Fitting a nanobody to a PepSY-like domain

A surface made largely of leucine, isoleucine and proline offers few charges to steer a partner into place. That is the problem at this site on the beta-lactamase-inhibitor-like PepSY-like domain-containing protein of Flavobacterium aquatile, where nonpolar loops lie beside a helical stretch bearing two glutamines. All structures and binding effects described here are computed, not measured.

The target sequence: MKRIYKIIVVLLLVVNNLNSQNKNSFSKEEKLHFEPQINLLLDAFKTKKVAKLNKTLAIGYTIKGLPKGIEALALPQIIQQMPSFNKYEVKSLKFEKENYRIFLVFILKEQKINSDLLIDRQGKIKELNLLENLKMDVK

The starting nanobody: QVQLQESGGGLVQPGGSLRLSCAASGTVSSNNIMGWYRQAPGKERELVASILTERISVYAESVEGRFTISRDNVKNTLYLQMNSLKPEDTAMYYCRDEDSGSWGQGTQVTVSS

A model of the two together, with the target as the first chain:
Amino acid sequence: MKRIYKIIVVLLLVVNNLNSQNKNSFSKEEKLHFEPQINLLLDAFKTKKVAKLNKTLAIGYTIKGLPKGIEALALPQIIQQMPSFNKYEVKSLKFEKENYRIFLVFILKEQKINSDLLIDRQGKIKELNLLENLKMDVK
Amino acid sequence: QVQLQESGGGLVQPGGSLRLSCAASGTVSSNNIMGWYRQAPGKERELVASILTERISVYAESVEGRFTISRDNVKNTLYLQMNSLKPEDTAMYYCRDEDSGSWGQGTQVTVSS
């Protein structure tokens, strides 16, 4: 029964988010859950250091498009070579298998990159998508 | 199906240079993530360098500043320019297409005085 109730509540949240479309900002509850992780990414873009960001990464996290096992080597070097994005906009939210996927845009002046994050219920980043949109949108 | 063939290995003195090539054929895309790996006798195969996008490459700490990965999208060829070679760079070097999981057969690099 508690598991069924949890599934129904989750489905309602997913439906409401899909019906809301095109979110430009977080609600207060969403800010408490997701904004800290996004701000750690912005800090990494700004400082070119990943030490703070690493603390919010789940064990075994992945970077979309990379082979498994090289994330710790790759992430600092990816951050070093990316623009120092200093703003973001949320495009949408999706619930995936008890996790939250956040679709967003990172912004530096006129430069924009589409990105997504998969964040677990503990607030740890399980998946980062920093590369797929760079291949198509870097100009 | 991607087919990979490495070349350019050989015997070189410490401080020397070599340029490895990996010719790719088959269903390869210029957007594929590709990399160079190496395996010394008795050791695990390790990543040396990977090209992730046209602008983003990743290097093992032991080779950063000495090795350069690059790609010629017209020739579908991945390169590894290896400068300031050291005896510890001695290994079999393998090209990999990360999207397909395909490996080349390898090319031996031996750095010896």
């Amino acid at each position: 029964m508690k598991r069924i109730y949890k599934i129904i509540v989750v489905l309602l949240l997913v439906v409401n988010n899909l019906n809301s479309q095109n979110k430009n900002s977080f609600s207060k509850e969403e800010k408490l859950h997701f904004e800290p992780q996004i701000n750690l990414l912005l800090d990494a873009f700004k400082t070119k250091k990943v030490a703070k960001l690493n603390k919010t990464l789940a064990i075994g996290y992945t970077i979309k498009g990379l082979p498994k096992g090289i994330e710790a080597l790759a992430l600092p070097q990816i951050i070093q070579q990316m623009p120092s994005f200093n703003k973001y906009e949320v495009k949408s939210l999706k619930f995936e298998k008890e996790n939250y996927r956040i679709f967003l845009v990172f912004i530096l002046k006129e430069q924009k990159i589409n990105s997504d994050l998969l964040i677990d219920r503990q607030g740890k980043i399980k998946e980062l998508n920093l590369l797929e949109n760079l291949k198509m949108d870097v100009k | 199906q991607v087919q990979l063939q490495e070349s350019g290995g050989g015997l070189v003195q410490p401080g020397g240079s070599l340029r490895l090539s990996c010719a790719a054929s088959g269903t390869v895309s210029s957007n594929n993530i590709m990399g160079w790996y190496r395996q010394a006798p008795g050791k695990e195969r390790e990543l040396v360098a990977s090209i992730l996008t046209e602008r983003i490459s990743v290097y093992a700490e032991s080779v950063e500043g000495r090795f350069t990965i690059s790609r010629d999208n017209v020739k579908n060829t991945l390169y590894l320019q290896m400068n300031s070679l050291k005896p510890e760079d001695t290994a079999m070097y393998y090209c990999r297409d990360e999207d397909s999981g395909s490996w080349g057969q390898g090319t031996q690099v031996t750095v010896s005085s």

Numbering runs sequentially along each chain, without an antibody scheme. At the outset, the binder's CDR2 lays Leu52 against target Leu66, Ile78 and Leu131, Thr53 against Leu134, and Ile56 and Val58 along the helix. The backbones of binder Ser57 and Tyr59 hydrogen-bond to target Gln81 and Gln77. Binder Asn31, Ile33, Leu47 and Glu98 meet target Lys135, Gly65, Ile70 and Pro67, respectively. Each round mutates the best design so far, the parent.

Round 1 makes Thr53→Ser/Ser57→Phe/Val58→Ile, and the predicted hold on the target tightens greatly. Ile58 keeps valine's contacts with target Ala74 and Gln77 and, being a carbon larger, also reaches Leu73. Ser53 and Phe57 simply inherit the old contacts. Better coverage of the helix is a plausible cause, though no mutation is isolated. All three carry forward.

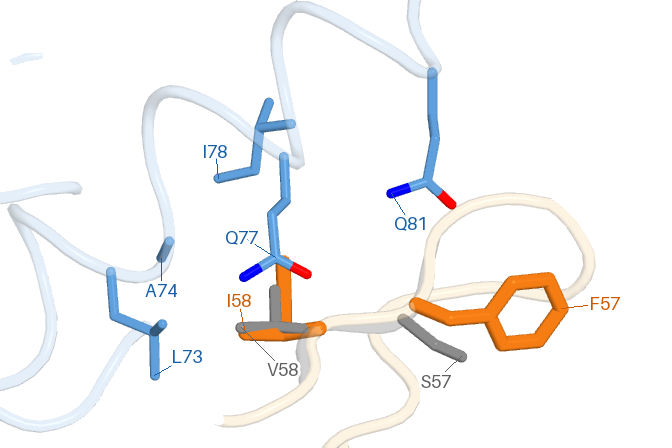
Val58→Ile and Ser57→Phe beside target Leu73, Ala74, Gln77 and Gln81, with old side chains gray, new ones orange and target residues blue. Here and below, any dashes link polar atoms that lie close in one sampled model; the discussion ignores those that don't recur across predictions.

Round 2 tries Phe57→Ser/Ile58→Val/Glu98→Asp, and the computed consequence for complex formation is a large loss. Val58 gives up target Leu73, while Asp98 still meets Pro67. Binder Asn31 gains packing and a hydrogen bond with target Lys135, evidently too little to compensate. This supports the Phe57 and Ile58 pair, although the aspartate may share the blame.

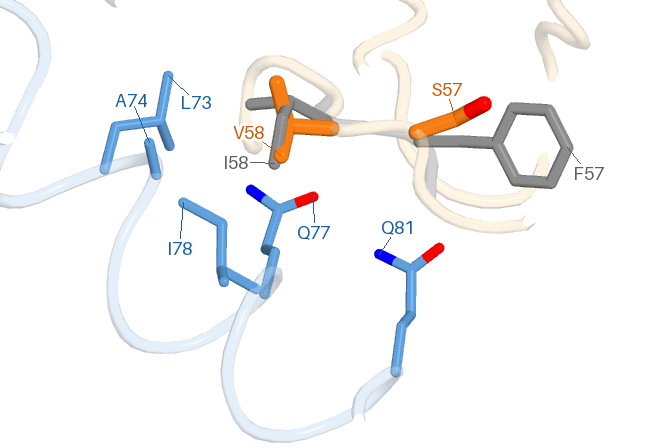
Ile58→Val and Phe57→Ser beside target Leu73, Ala74, Gln77 and Gln81.

In round 3, predicted affinity after Glu98→Phe stands above the parent's. The CDR3 glutamate touched only target Pro67, whereas the ring covers Leu66 too. This nonpolar loop probably suits an aromatic face better than a carboxylate, which is costly to strip of water. Phe98 joins the parent.

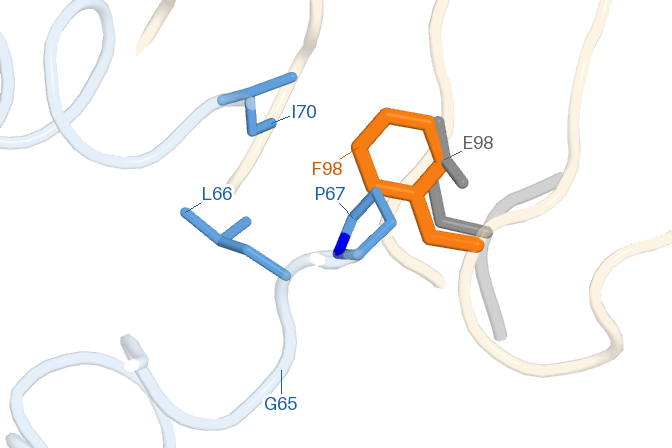
Glu98→Phe beside target Gly65, Leu66, Pro67 and Ile70.

With Leu52→Ile in round 4, the binder is expected to hold the target far less firmly. Leucine sat among target Leu66, Ile78 and Leu131, but the variant cannot be placed reliably. Moving the branch toward the backbone may spoil the fit among these particular neighbours, though there are no new contacts to check.

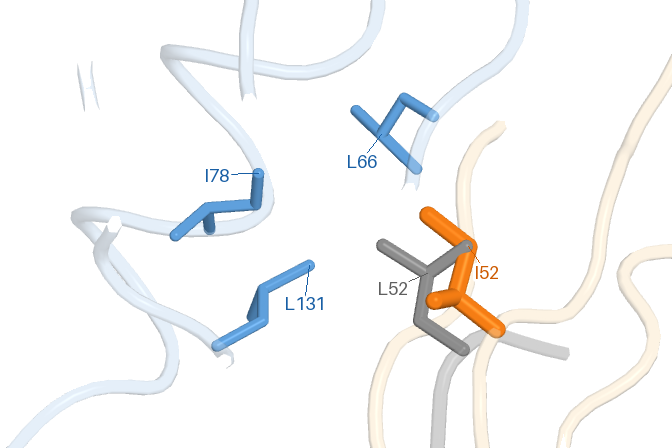
Leu52→Ile with target Leu66, Ile78 and Leu131.

Round 5 brings Ile33→Thr/Ile56→Leu/Phe57→Tyr, and the modelled grip loosens sharply. In CDR1, Ile33 rested on target Gly65 and Leu66, which the smaller, polar threonine only grazes. Leu56 loses target Ile78, while Tyr57 keeps the backbone bond. Thinner nonpolar packing at either spot could explain the loss.

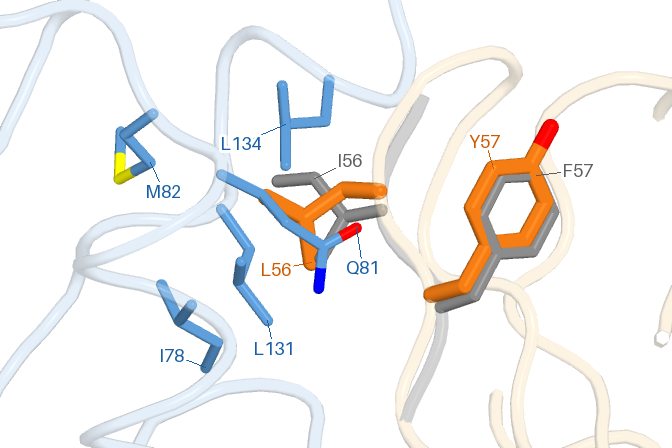
Ile56→Leu and Phe57→Tyr near target Ile78, Gln81 and Leu134.

For Ile33→Pro/Tyr59→Arg/Phe98→Tyr in round 6, the predicted effect on complex formation is about nil. Pro33 leaves target Leu66 and scarcely reaches Gly65, Arg59 preserves the backbone bond to Gln77, and Tyr98 covers the same loop as phenylalanine. Unless effects cancel, Ile33's packing contributes little here, which casts suspicion on Leu56 in the previous round. The parent stays.

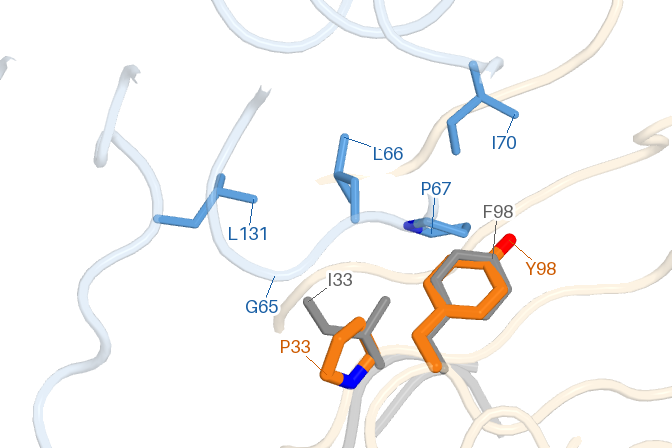
Phe98→Tyr and Ile33→Pro near target Gly65, Leu66 and Pro67.

In round 7, computed affinity after Ile56→Leu/Tyr59→Gln/Phe98→Lys falls far below the parent's. Leu56 this time loses target Leu134, and Lys98 trades Leu66 and Pro67 for Gly65. Gln59 keeps its backbone bond, but binder Ile33 and Ile58 slip off target Leu66 and Leu73, respectively. The damage seems spread across the nonpolar contacts.

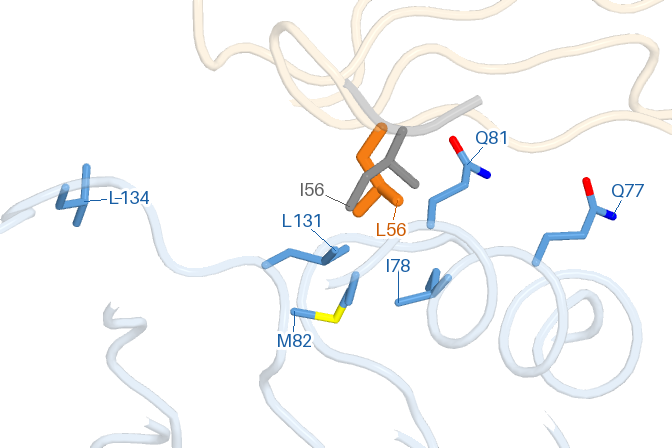
Ile56→Leu among target Ile78, Gln81, Met82 and Leu134.

With Ile33→Phe/Leu52→Ile/Ser100→Gly in round 8, the binder is predicted to hold more firmly. Phe33 keeps target Gly65 and exchanges Leu66 for Leu131, bridging two loops. Ile52 touches target Leu66 and Leu131 but lacks leucine's reach to Ile78, and binder position 100 makes no lasting contact before or after. Since Ile52 failed alone, its surroundings appear to matter, perhaps because the new ring shares Leu131 with it. This design becomes the parent.

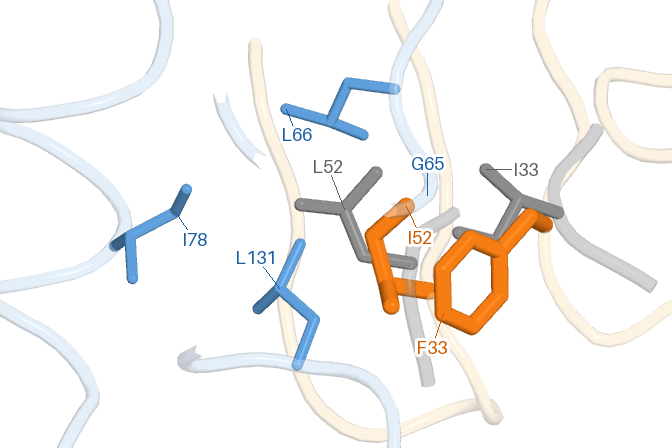
Ile33→Phe and Leu52→Ile with target Gly65, Leu66, Ile78 and Leu131.

Round 9 makes Ile52→Leu/Phe57→Pro/Arg96→Leu, and the computed hold weakens greatly. Leu52 keeps the same partners and Pro57 even adds packing against target Gln81, but Leu96 abandons arginine's contact with Pro67. Binder Phe33 also moves from target Gly65 and Leu131 to Pro67 and Ile70. Losing that bridge may be the cost, whichever mutation causes it.

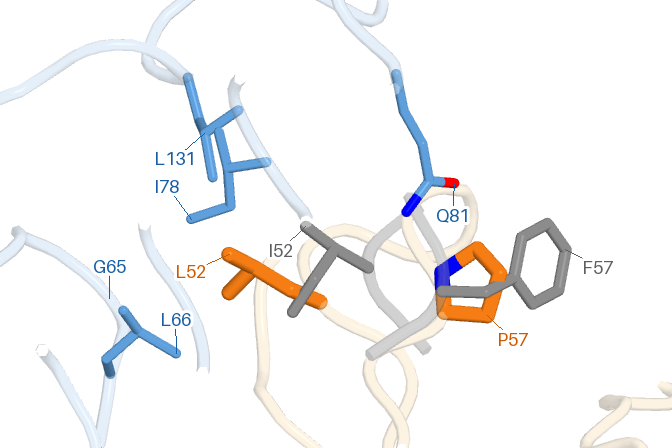
Ile52→Leu and Phe57→Pro with target Leu66, Gln81 and Leu131.

Round 10 tests Ile52→Met/Tyr59→Gly/Phe98→Tyr, and the modelled result for complex formation is a heavy loss. No dependable arrangement emerges, so contacts cannot explain it. Tyr98 appeared tolerable earlier, making the flexible methionine, or a CDR2 backbone loosened by glycine, the likelier cause.

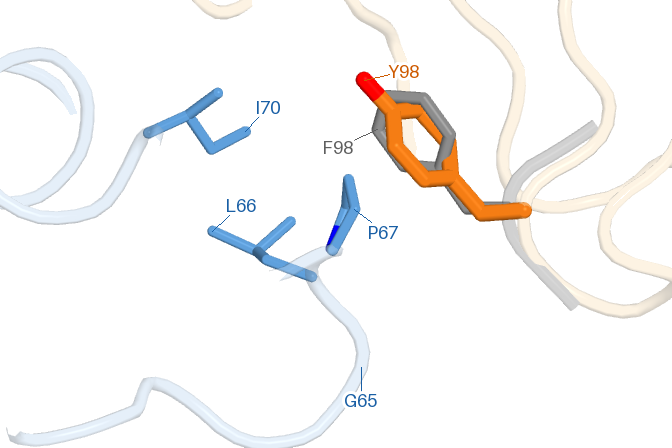
Phe98→Tyr near target Leu66 and Pro67, with the variant laid onto the parent's pose.

In round 11, expected affinity after Ile52→Gln/Tyr59→Ile/Arg96→Leu lies far below the parent's. Again the binder's placement is uncertain. An amide between target Leu66 and Leu131 would probably lack hydrogen-bond partners, but the other two mutations could also contribute.

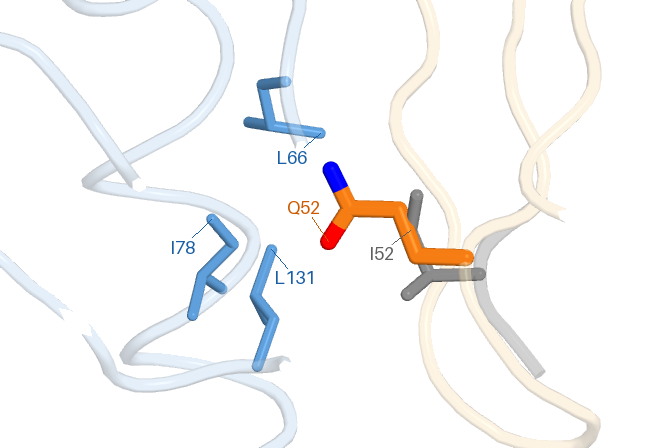
Ile52→Gln near target Leu66, Ile78 and Leu131, overlaid on the parent's pose.

With Phe33→Ile in round 12, the modelled binder holds much less firmly. Its pose shifts: residue 33 leaves target Gly65 and Leu131 for Gln77, and binder Arg96 loses target Pro67. This isolates the ring's importance in the parent. It also echoes round 4, where isoleucines at both 33 and 52 fared badly, suggesting that Ile52 depends on its aromatic neighbour.

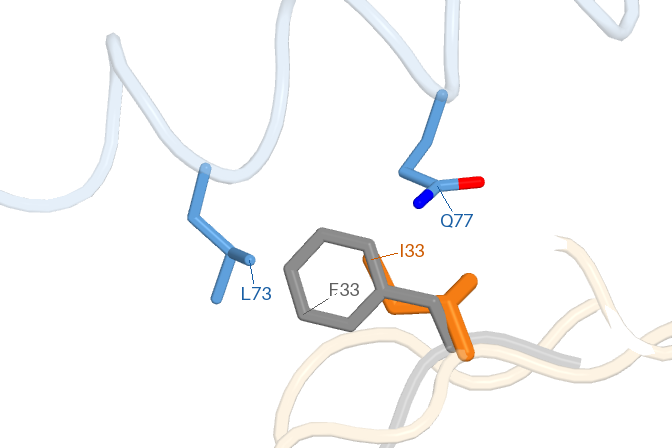
Phe33→Ile with target Leu73 and Gln77, the parent laid onto the new pose.

Round 13 introduces Phe33→Tyr/Phe57→Leu/Tyr59→Trp, and the predicted hold slackens severely. Tyr33 keeps both packing partners and adds a hydrogen bond to the backbone of target Leu131. The backbone bonds from binder 57 and 59 survive, though Ile58 loses target Gln77. These small changes hardly explain so large a drop, but they show that an extra hydrogen bond guarantees nothing.

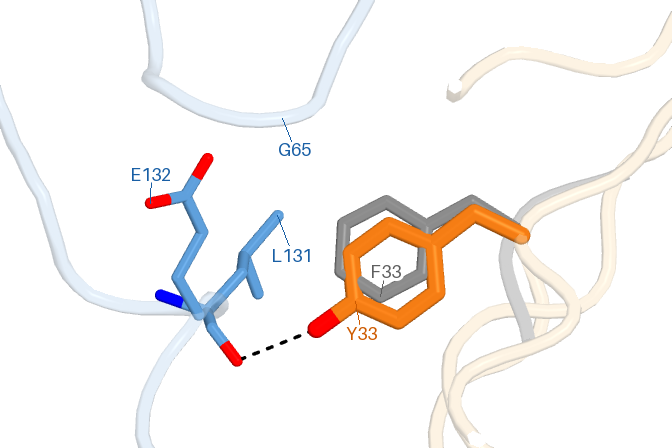
Phe33→Tyr beside target Gly65, Leu131 and Glu132.

Round 14 makes Ile56→Thr, and the computed consequence for association is a large loss. Isoleucine lay against target Ile78, Gln81 and Leu134, whereas the variant finds no convincing pose. Threonine keeps the branching but is shorter and polar, so this position seems to need nonpolar bulk.

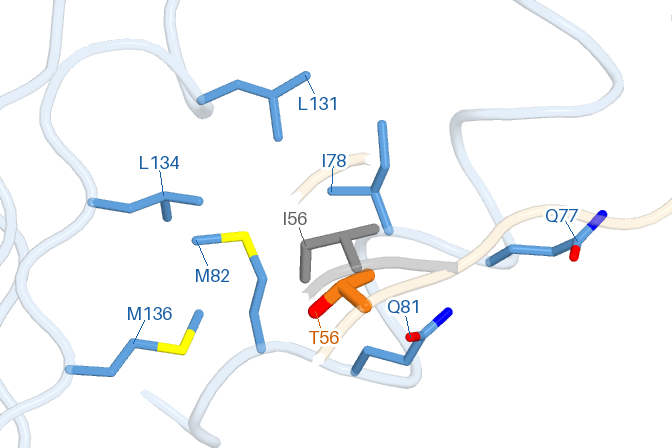
Ile56→Thr near target Ile78, Gln81 and Leu134, superimposed on the parent's pose.

In round 15, predicted affinity after Phe57→Leu/Ile58→His/Arg96→Asn stands far below the parent's. There is no trustworthy structure to read. Histidine may fit poorly where isoleucine met target Leu73, Ala74 and Gln77, but its effect cannot be separated from the others.

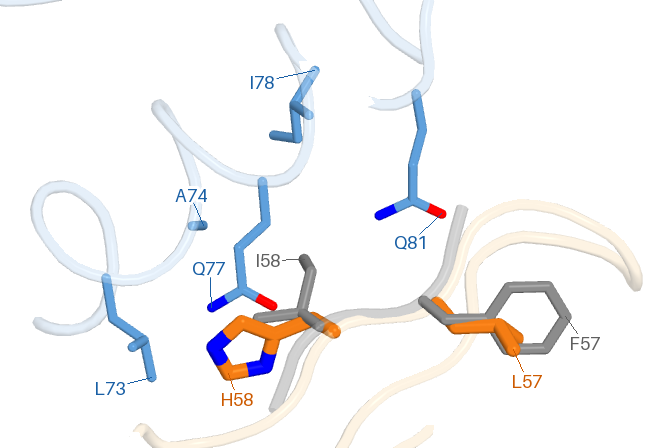
Ile58→His and Phe57→Leu near target Leu73, Ala74, Gln77 and Gln81, overlaid on the parent's pose.

The best design overall is the one from round 8, with a confidently modelled interface and predicted binding far better than the start's. It carries Ile33→Phe/Leu52→Ile/Thr53→Ser/Ser57→Phe/Val58→Ile/Glu98→Phe/Ser100→Gly.

Its sequence: QVQLQESGGGLVQPGGSLRLSCAASGTVSSNNFMGWYRQAPGKERELVASIISERIFIYAESVEGRFTISRDNVKNTLYLQMNSLKPEDTAMYYCRDFDGGSWGQGTQVTVSS

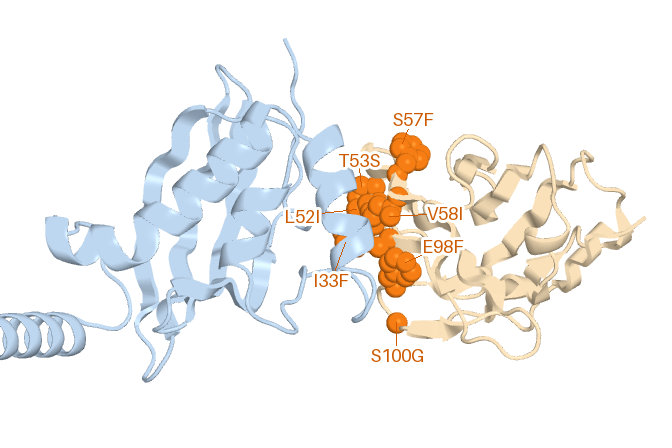
The whole final complex, with the target pale blue, the binder pale orange and side chains that differ from the start as orange spheres.

For this target, the predictions favor aromatic rings on the loops and branched aliphatic side chains along the helix. Single mutations give the clearest support to binder Phe98 over target Leu66 and Pro67, Phe33 between target Gly65 and Leu131, and Ile56 against target Ile78, Gln81 and Leu134. Binder Ile58, reaching target Leu73, is favored as part of a group, and Ile52 only alongside Phe33. Binder Leu47 and Arg96 complete the packing at target Ile70 and Pro67. Binder positions 57 and 59 bond to the target's glutamines through the backbone, so their side-chain needs are less clear, though phenylalanine and tyrosine serve. The predictions argue against shrinking 56 to a polar residue, pairing isoleucines at 33 and 52, and placing a charge at 98, and more tentatively against leucine at 56, polar residues at 52 or 58, and replacing Arg96.